Student: What is the starting design, and how does it sit on its target?

Tutor: It is an 85-residue minibinder with three helices, and the target is a 3-hydroxyacyl-CoA dehydrogenase from Ruania. All structures and binding effects here are computed rather than measured.

Target sequence: MSVLTAPAAPAPLKPVRPDPGSGWDPVAFTAAAGSYHTGDDDLPVRPQLVWSNGRLRELPDPQTWAGTVVRACVEALHGTRATAQLHRWLDPEVFTALHRRATLAARIRRGPPRGRAVRIRRVRPCRVAPGIWEAAVVLVDGRRVRAAAVRIEEHRGHWRATAVQIA

Starting design: SSSSTSEELDEILEVVKALMKVARRMSRRSKGGSRSWRMLKRHARLFRQEVEDALSKASSSSDDELQEALSKLLRKLFRDVEADQ

Predicted structure:
Amino acid sequence: MSVLTAPAAPAPLKPVRPDPGSGWDPVAFTAAAGSYHTGDDDLPVRPQLVWSNGRLRELPDPQTWAGTVVRACVEALHGTRATAQLHRWLDPEVFTALHRRATLAARIRRGPPRGRAVRIRRVRPCRVAPGIWEAAVVLVDGRRVRAAAVRIEEHRGHWRATAVQIA
Amino acid sequence: SSSSTSEELDEILEVVKALMKVARRMSRRSKGGSRSWRMLKRHARLFRQEVEDALSKASSSSDDELQEALSKLLRKLFRDVEADQ
Repeated sequence: MSVLTAPAAPAPLKPVRPDPGSGWDPVAFTAAAGSYHTGDDDLPVRPQLVWSNGRLRELPDPQTWAGTVVRACVEALHGTRATAQLHRWLDPEVFTALHRRATLAARIRRGPPRGRAVRIRRVRPCRVAPGIWEAAVVLVDGRRVRAAAVRIEEHRGHWRATAVQIA
Repeated sequence: SSSSTSEELDEILEVVKALMKVARRMSRRSKGGSRSWRMLKRHARLFRQEVEDALSKASSSSDDELQEALSKLLRKLFRDVEADQ
């Protein structure tokens, strides 16, 4: 159980540097790392401590993790990240929907993956309940500014996205 | 950038529209947390009018003034959602 708590998604891509003035910090993509500001209010969001399987576990900062999972989902839709890498990060329904959309995108593209850069610009987290967070995410997909929403929940000592909406 | 200021306001408008879309979808979930999404949707709708008003006035403003207005609009949108929680 606890062996599966580590984020399974590989991080083959370099951390995306935030735009100046966005409040993003490239170091915030490192695991277990410190606070992550949403910019305008500069309030830090800290790693979460949870009881899991009889042990106290530290989960990554929910703001940082929410941004990371949204970036990975968009990369999967581009074909630059295999959807299988997200299996442990996503609830089964979310994973199935992402996989279906990534497969469709690959058919429409009919060529090699698009290498568009995906940068997380802002993440606004909201604690819903202990171990449950939701976040609004502003990102830049190539040259287009987009928004996403994610719900993340603690599950057996790790975060799991139970809802992902990308606009 | 040559300060295509109306283009920057258009970009903010696209962000607001996208946030309204995802907030609407998230607010329909039966699990907790929909309150913050309903508030985001409401505030985004109110600030959409401010962005559209700013676009209609863009020809009379300096690029620096519009850049600051864009930053303030984004801060108000995210701040208002947090404050209403």

The binder's first helix lies across the target's strands, with Val15, Ala18, Leu19, Val22 and Met26 covering a largely nonpolar patch that includes target Val138, Val145, Ala147 and Ala149. On the second helix, Trp37 hydrogen-bonds to target Glu134. Further along, binder Phe78 and Glu82 meet target Arg124. This is our first template, the best design so far, against which a variant is judged.

Student: What does Gly33Lys/Arg75Phe/Arg79Met/Glu82Leu do?

Tutor: It brings a large predicted loss, with no reliable pose. In the template, loop residue Glu82 forms a salt bridge with target Arg124, which leucine cannot do, while the other three only graze the target. Losing a flexible loop glycine could also matter, but the causes can't be separated.

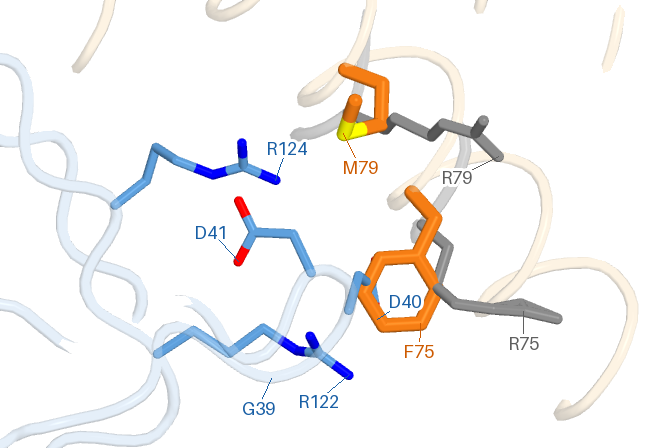
Arg75Phe and Arg79Met, overlaid on the template's pose near target Asp40, Asp41 and Arg124, with old side chains gray, new ones orange and target residues blue. Throughout, dashed lines are the polar contacts of just the one model drawn; the description keeps to bonds found in a majority of the models.

Student: And Arg29Ile/Val81Met/Ala83Pro/Gln85Asn?

Tutor: Predicted affinity rises sharply, and this becomes the template. The pose shifts. Arg29, on the first helix, only brushed target Gln165, whereas Ile29 makes a backbone hydrogen bond to target Arg151. Binder Lys31 and Met26 also reach target Glu134, though Glu82 loses its salt bridge. The other three new residues make no steady contact. Removing a positive charge near Arg151 may help, but no swap is isolated.

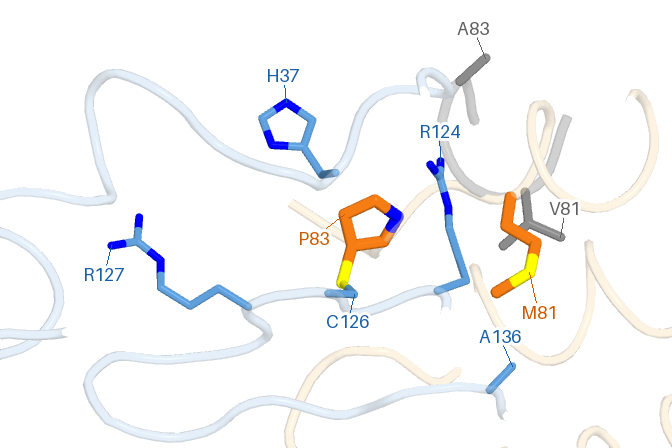
Val81Met and Ala83Pro, with target Arg124, Cys126 and Ala136.

Student: How does Glu11Trp/Trp37Met fare?

Tutor: It is expected to be a much weaker binder, in a different pose. On the first helix, Trp11 packs against target Val138 and Val145 but gives up Glu11's salt bridge to Arg121. Met37 loses steady contact, where the tryptophan bonded to target Glu134 and covered Ala135, Ala136 and Ala149. Either loss could contribute.

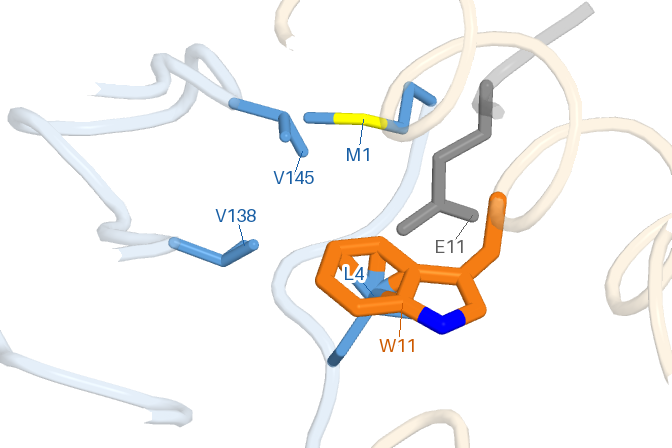
Glu11Trp beside target Val138 and Val145, with the old binder overlaid on the new pose.

Student: What about Asp10Asn/Ala18Gly?

Tutor: Predicted affinity is about unchanged, so the template stays. Both are on the first helix, where position 10 has no steady contact either way. Ala18 rested on target Ala147, while Gly18, in a shifted pose, only grazes Ala147 and Ala167. That methyl group seems dispensable.

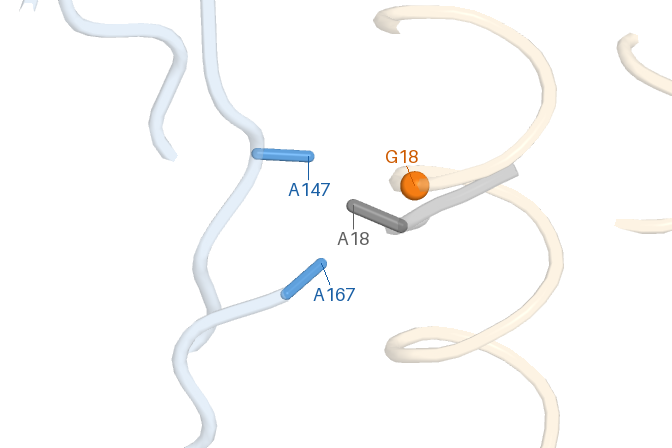
Ala18Gly near target Ala147 and Ala167, with the old binder overlaid on the new pose.

Student: And Ala18Gly/Asp80Val?

Tutor: That pair gives a clear predicted gain and becomes the template. Gly18 again trades packing for a light touch. On the third helix, Val80 brushes target Arg124, where Asp80 had no steady contact. As the pose shifts, binder Val15 picks up target Arg146, Met26 picks up Ala163, and Ser36 hydrogen-bonds to Arg124. The previous variant suggests Val80 matters, but it never appears without Gly18.

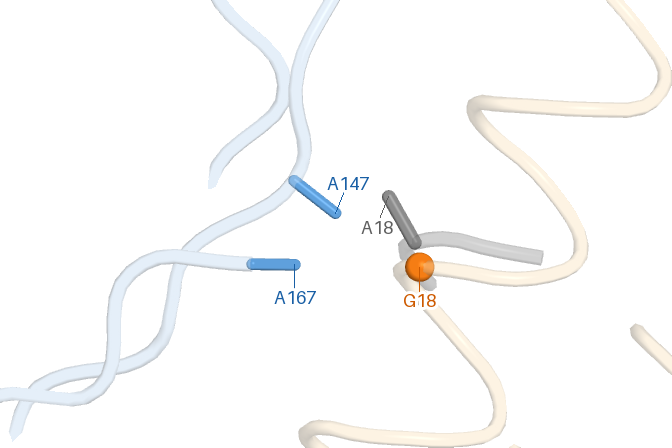
Ala18Gly in this variant, beside target Ala147 and Ala167, with the old binder overlaid on the new pose.

Student: What comes of Leu70Ala/Phe78Pro/Glu82Asp/Asp84Gly?

Tutor: Predicted affinity falls steeply, and the binder sits differently. Phe78 lay against target Arg121 and Arg122, while Glu82 made a backbone hydrogen bond and Asp84 a salt bridge to Arg124. Their replacements keep none of this. Proline may also disrupt the third helix, and shrinking Leu70, which has no steady target contact, may loosen the fold.

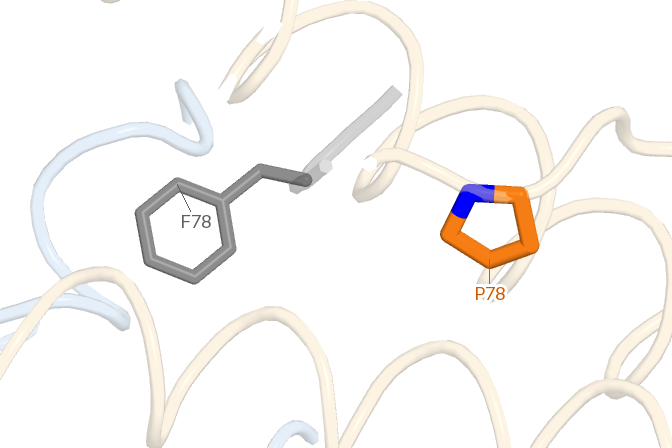
Phe78Pro, with the old binder overlaid on the new pose and no target residue near enough to draw.

Student: What happens with Asp10Asn/Arg25Gly?

Tutor: There is no appreciable predicted change, and the template is kept. Position 10 still lacks a steady partner. Arg25, on the first helix, leaned on target Gln165, which glycine scarcely reaches, so that contact appears to contribute little.

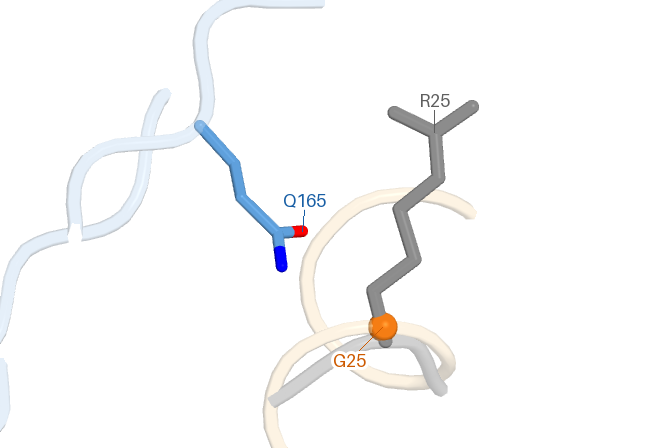
Arg25Gly next to target Gln165.

Student: How about Val22Ile/Phe78Leu?

Tutor: The result is a large predicted loss, with a different pose. Val22 fitted against target Ala148, Ala149 and Gln165, but Ile22 leaves those alanines and meets Gln165 and Ala167. Leu78 loses the phenylalanine's contacts with target Arg121 and Arg122. Isoleucine may be too bulky, or leucine a poor substitute for a flat ring against arginines.

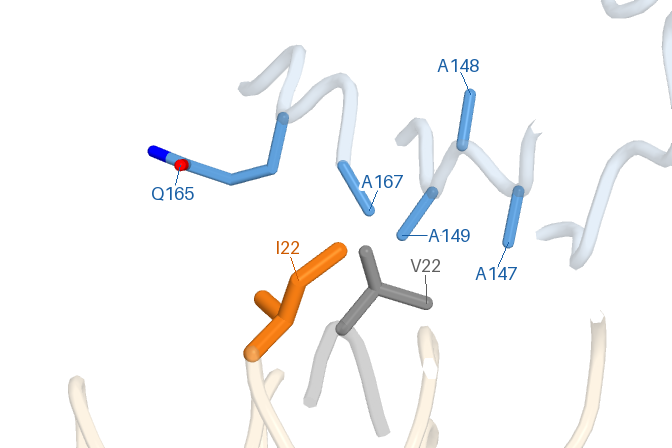
Val22Ile among target Ala147, Ala148, Ala149, Gln165 and Ala167.

Student: And Leu19Gly/Ile29Val/Lys31Ile/Glu82Lys?

Tutor: Predicted affinity drops a long way, and no dependable pose emerges. Glycine removes the side chain with which Leu19 covered target Val138 and Ala147. Isoleucine cannot reproduce Lys31's salt bridge to target Glu153, and Lys82 puts a positive charge where the binder met Arg124. Valine could in principle keep Ile29's backbone bond, but its effect can't be singled out.

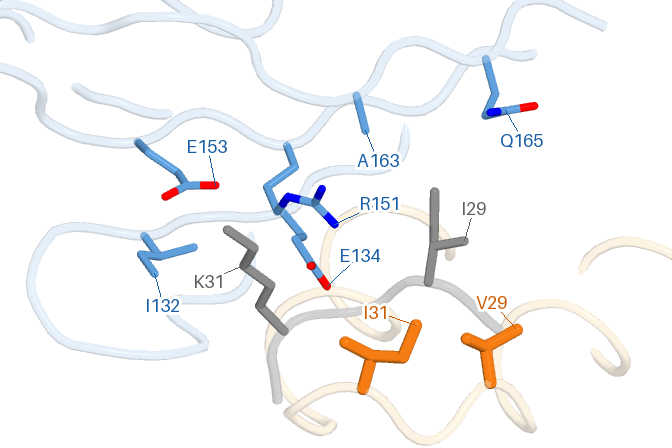
Lys31Ile and Ile29Val, overlaid on the template's pose near target Ile132, Glu134, Arg151 and Glu153.

Student: What does Leu74Thr/Glu82Gln do?

Tutor: Predicted affinity holds roughly level, leaving the template in place. On the third helix, Thr74 gives up Leu74's packing on target Gly23 and Trp24, apparently at little cost. Gln82 keeps the backbone hydrogen bond to target Arg124, suggesting that this template doesn't need a negative charge there.

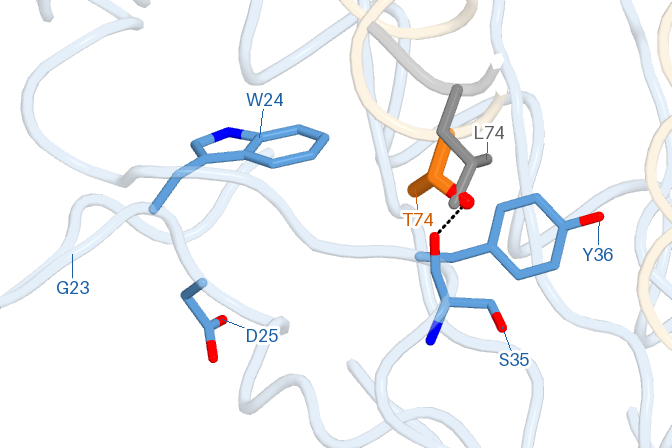
Leu74Thr near target Gly23, Trp24 and Tyr36.

Student: What about Trp37Met/Leu74Met/Glu82Gln/Pro83Phe?

Tutor: This is expected to be a far weaker binder. Met37 still touches target Glu134, Ala135 and Ala149, but loses Ala136 and has no ring NH to donate a hydrogen bond. Met74 loses steady contact, Gln82 only grazes target Arg124, and Phe83 packs on Arg124 and Cys126 where proline met Pro125. Binder Met26 and Ser30 gain contacts with target Arg151, while Val15, Leu19 and Ile29 each lose some. Since swaps at 74 and 82 were just tolerated, 37 and 83 are the likelier causes.

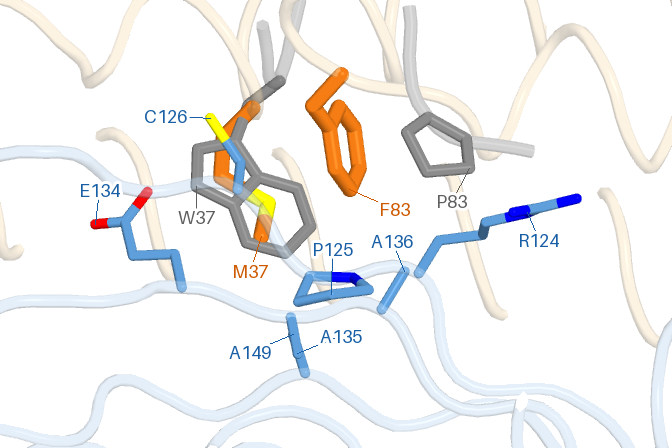
Trp37Met and Pro83Phe, with target Arg124, Cys126, Glu134 and Ala136.

Student: How does Val22Ala/Leu74Lys compare?

Tutor: It shows a clear predicted loss. Ala22 hardly reaches target Ala148 and Ala149, which valine covered, and Lys74 drops the packing on target Gly23 and Trp24. Binder Met26 gains target Arg151, but Lys31 loses that contact and its backbone bond to Glu134. Threonine shed the same packing at 74 with little effect, so the smaller residue at 22 is a plausible cause, though lysine's charge could contribute.

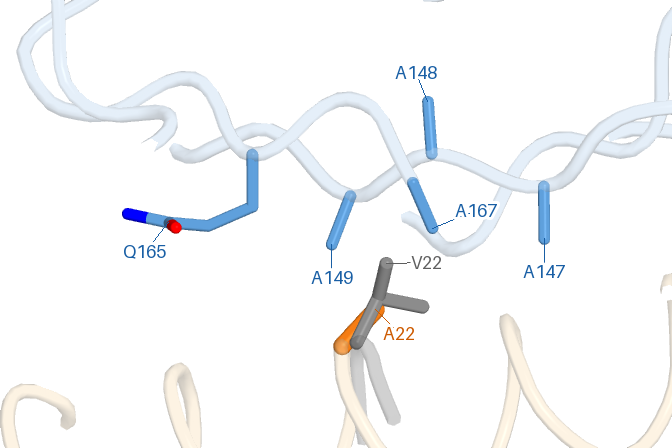
Val22Ala facing target Ala148, Ala149 and Gln165.

Student: And Val15Ala/Lys31Pro/Leu40His/Leu74Ile?

Tutor: Predicted affinity falls heavily, with no trustworthy pose. Alanine offers less to the patch that Val15 covered, target Val138 and Val145 through Ala147. Proline lacks both Lys31's charge and its backbone NH. His40 replaces a second-helix leucine that lay along target Arg124, and Ile74 alters the residue beside target Trp24. Any of these might contribute.

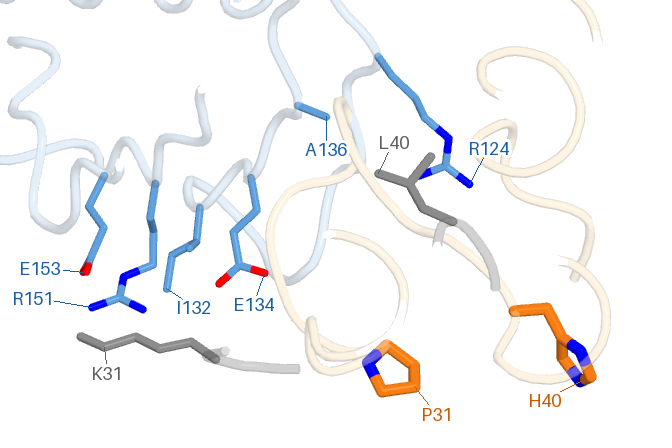
Lys31Pro and Leu40His, overlaid on the template's pose near target Arg124, Glu134, Arg151 and Glu153.

Student: What comes of Pro83Trp/Asp84Tyr?

Tutor: A large predicted loss follows, with a shifted pose. In the binder's tail, Trp83 meets target Cys126 instead of Pro125, and Tyr84 gives up the aspartate's salt bridge to Arg124. Binder Ser36 loses its bond to Arg124 too, and Val15 and Leu19 lose some packing. The bulky rings may nudge the whole binder out of place.

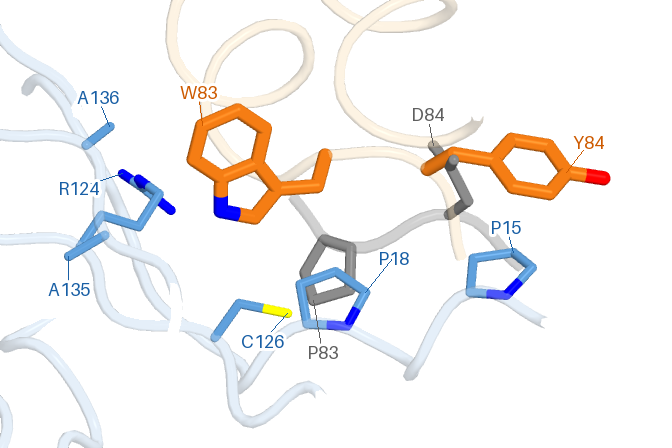
Pro83Trp and Asp84Tyr near target Arg124 and Cys126, with the old binder overlaid on the new pose.

Student: And Trp37Ile/Phe78Gln?

Tutor: It is expected to be a much weaker binder, and the pose changes. Neither new residue has a steady contact, so the tryptophan's hold around target Glu134 and the phenylalanine's on Arg121 and Arg122 vanish together. Their separate contributions remain unknown.

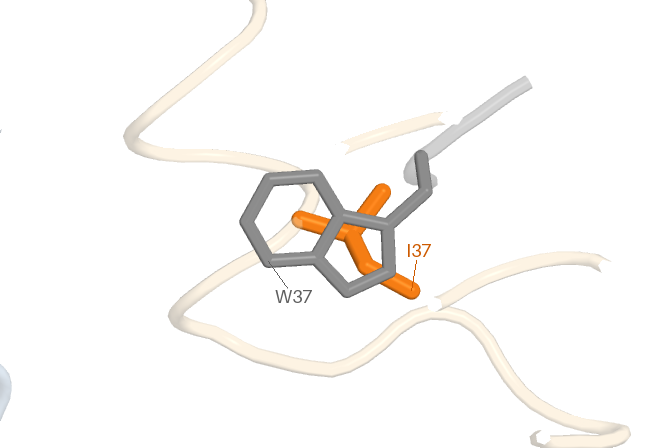
Trp37Ile, with the old binder overlaid on the new pose and no target residue near enough to draw.

Student: Which design comes out best overall?

Tutor: The one carrying Ala18Gly/Arg29Ile/Asp80Val/Val81Met/Ala83Pro/Gln85Asn. Its predicted affinity is far above the start's, and its interface is confidently modelled. Met81, at first without a steady partner, now packs on target Arg122, Arg124 and Ala136 through Val138.

Final design: SSSSTSEELDEILEVVKGLMKVARRMSRISKGGSRSWRMLKRHARLFRQEVEDALSKASSSSDDELQEALSKLLRKLFRVMEPDN

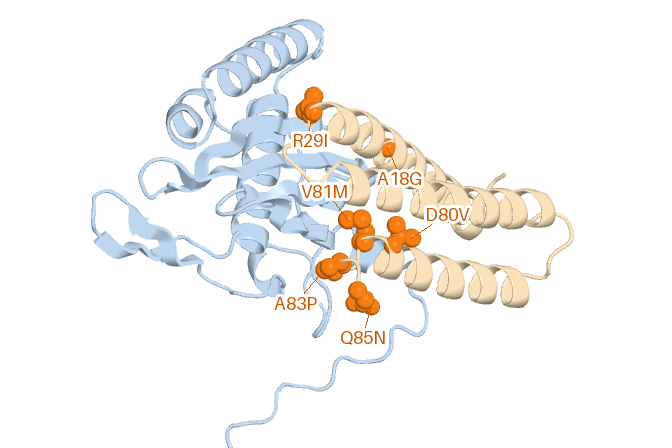
The whole final complex, with the target pale blue, the binder pale orange and side chains that differ from the start as orange spheres.

Student: So what does this target want from a binder?

Tutor: The predictions favor nonpolar side chains at binder positions 15, 19, 22 and 26, lying across the target's valine- and alanine-rich strands, with valine's size apparently suiting 22. They favor Trp37 for its broad ring and hydrogen bond to target Glu134, and Phe78 against target Arg121 and Arg122. Around these, they favor Ile29 and Lys31 near target Arg151 and Glu153, and Met81, Pro83 and an acidic residue at 84 around target Arg124. Binder positions 10, 18, 25, 74 and 82 tolerate at least some change.

They disfavor replacing either aromatic anchor, trimming the first helix's main nonpolar contacts, removing Lys31 or putting large rings in the tail. Since every variant combines swaps, these preferences are inferred from patterns rather than established residue by residue.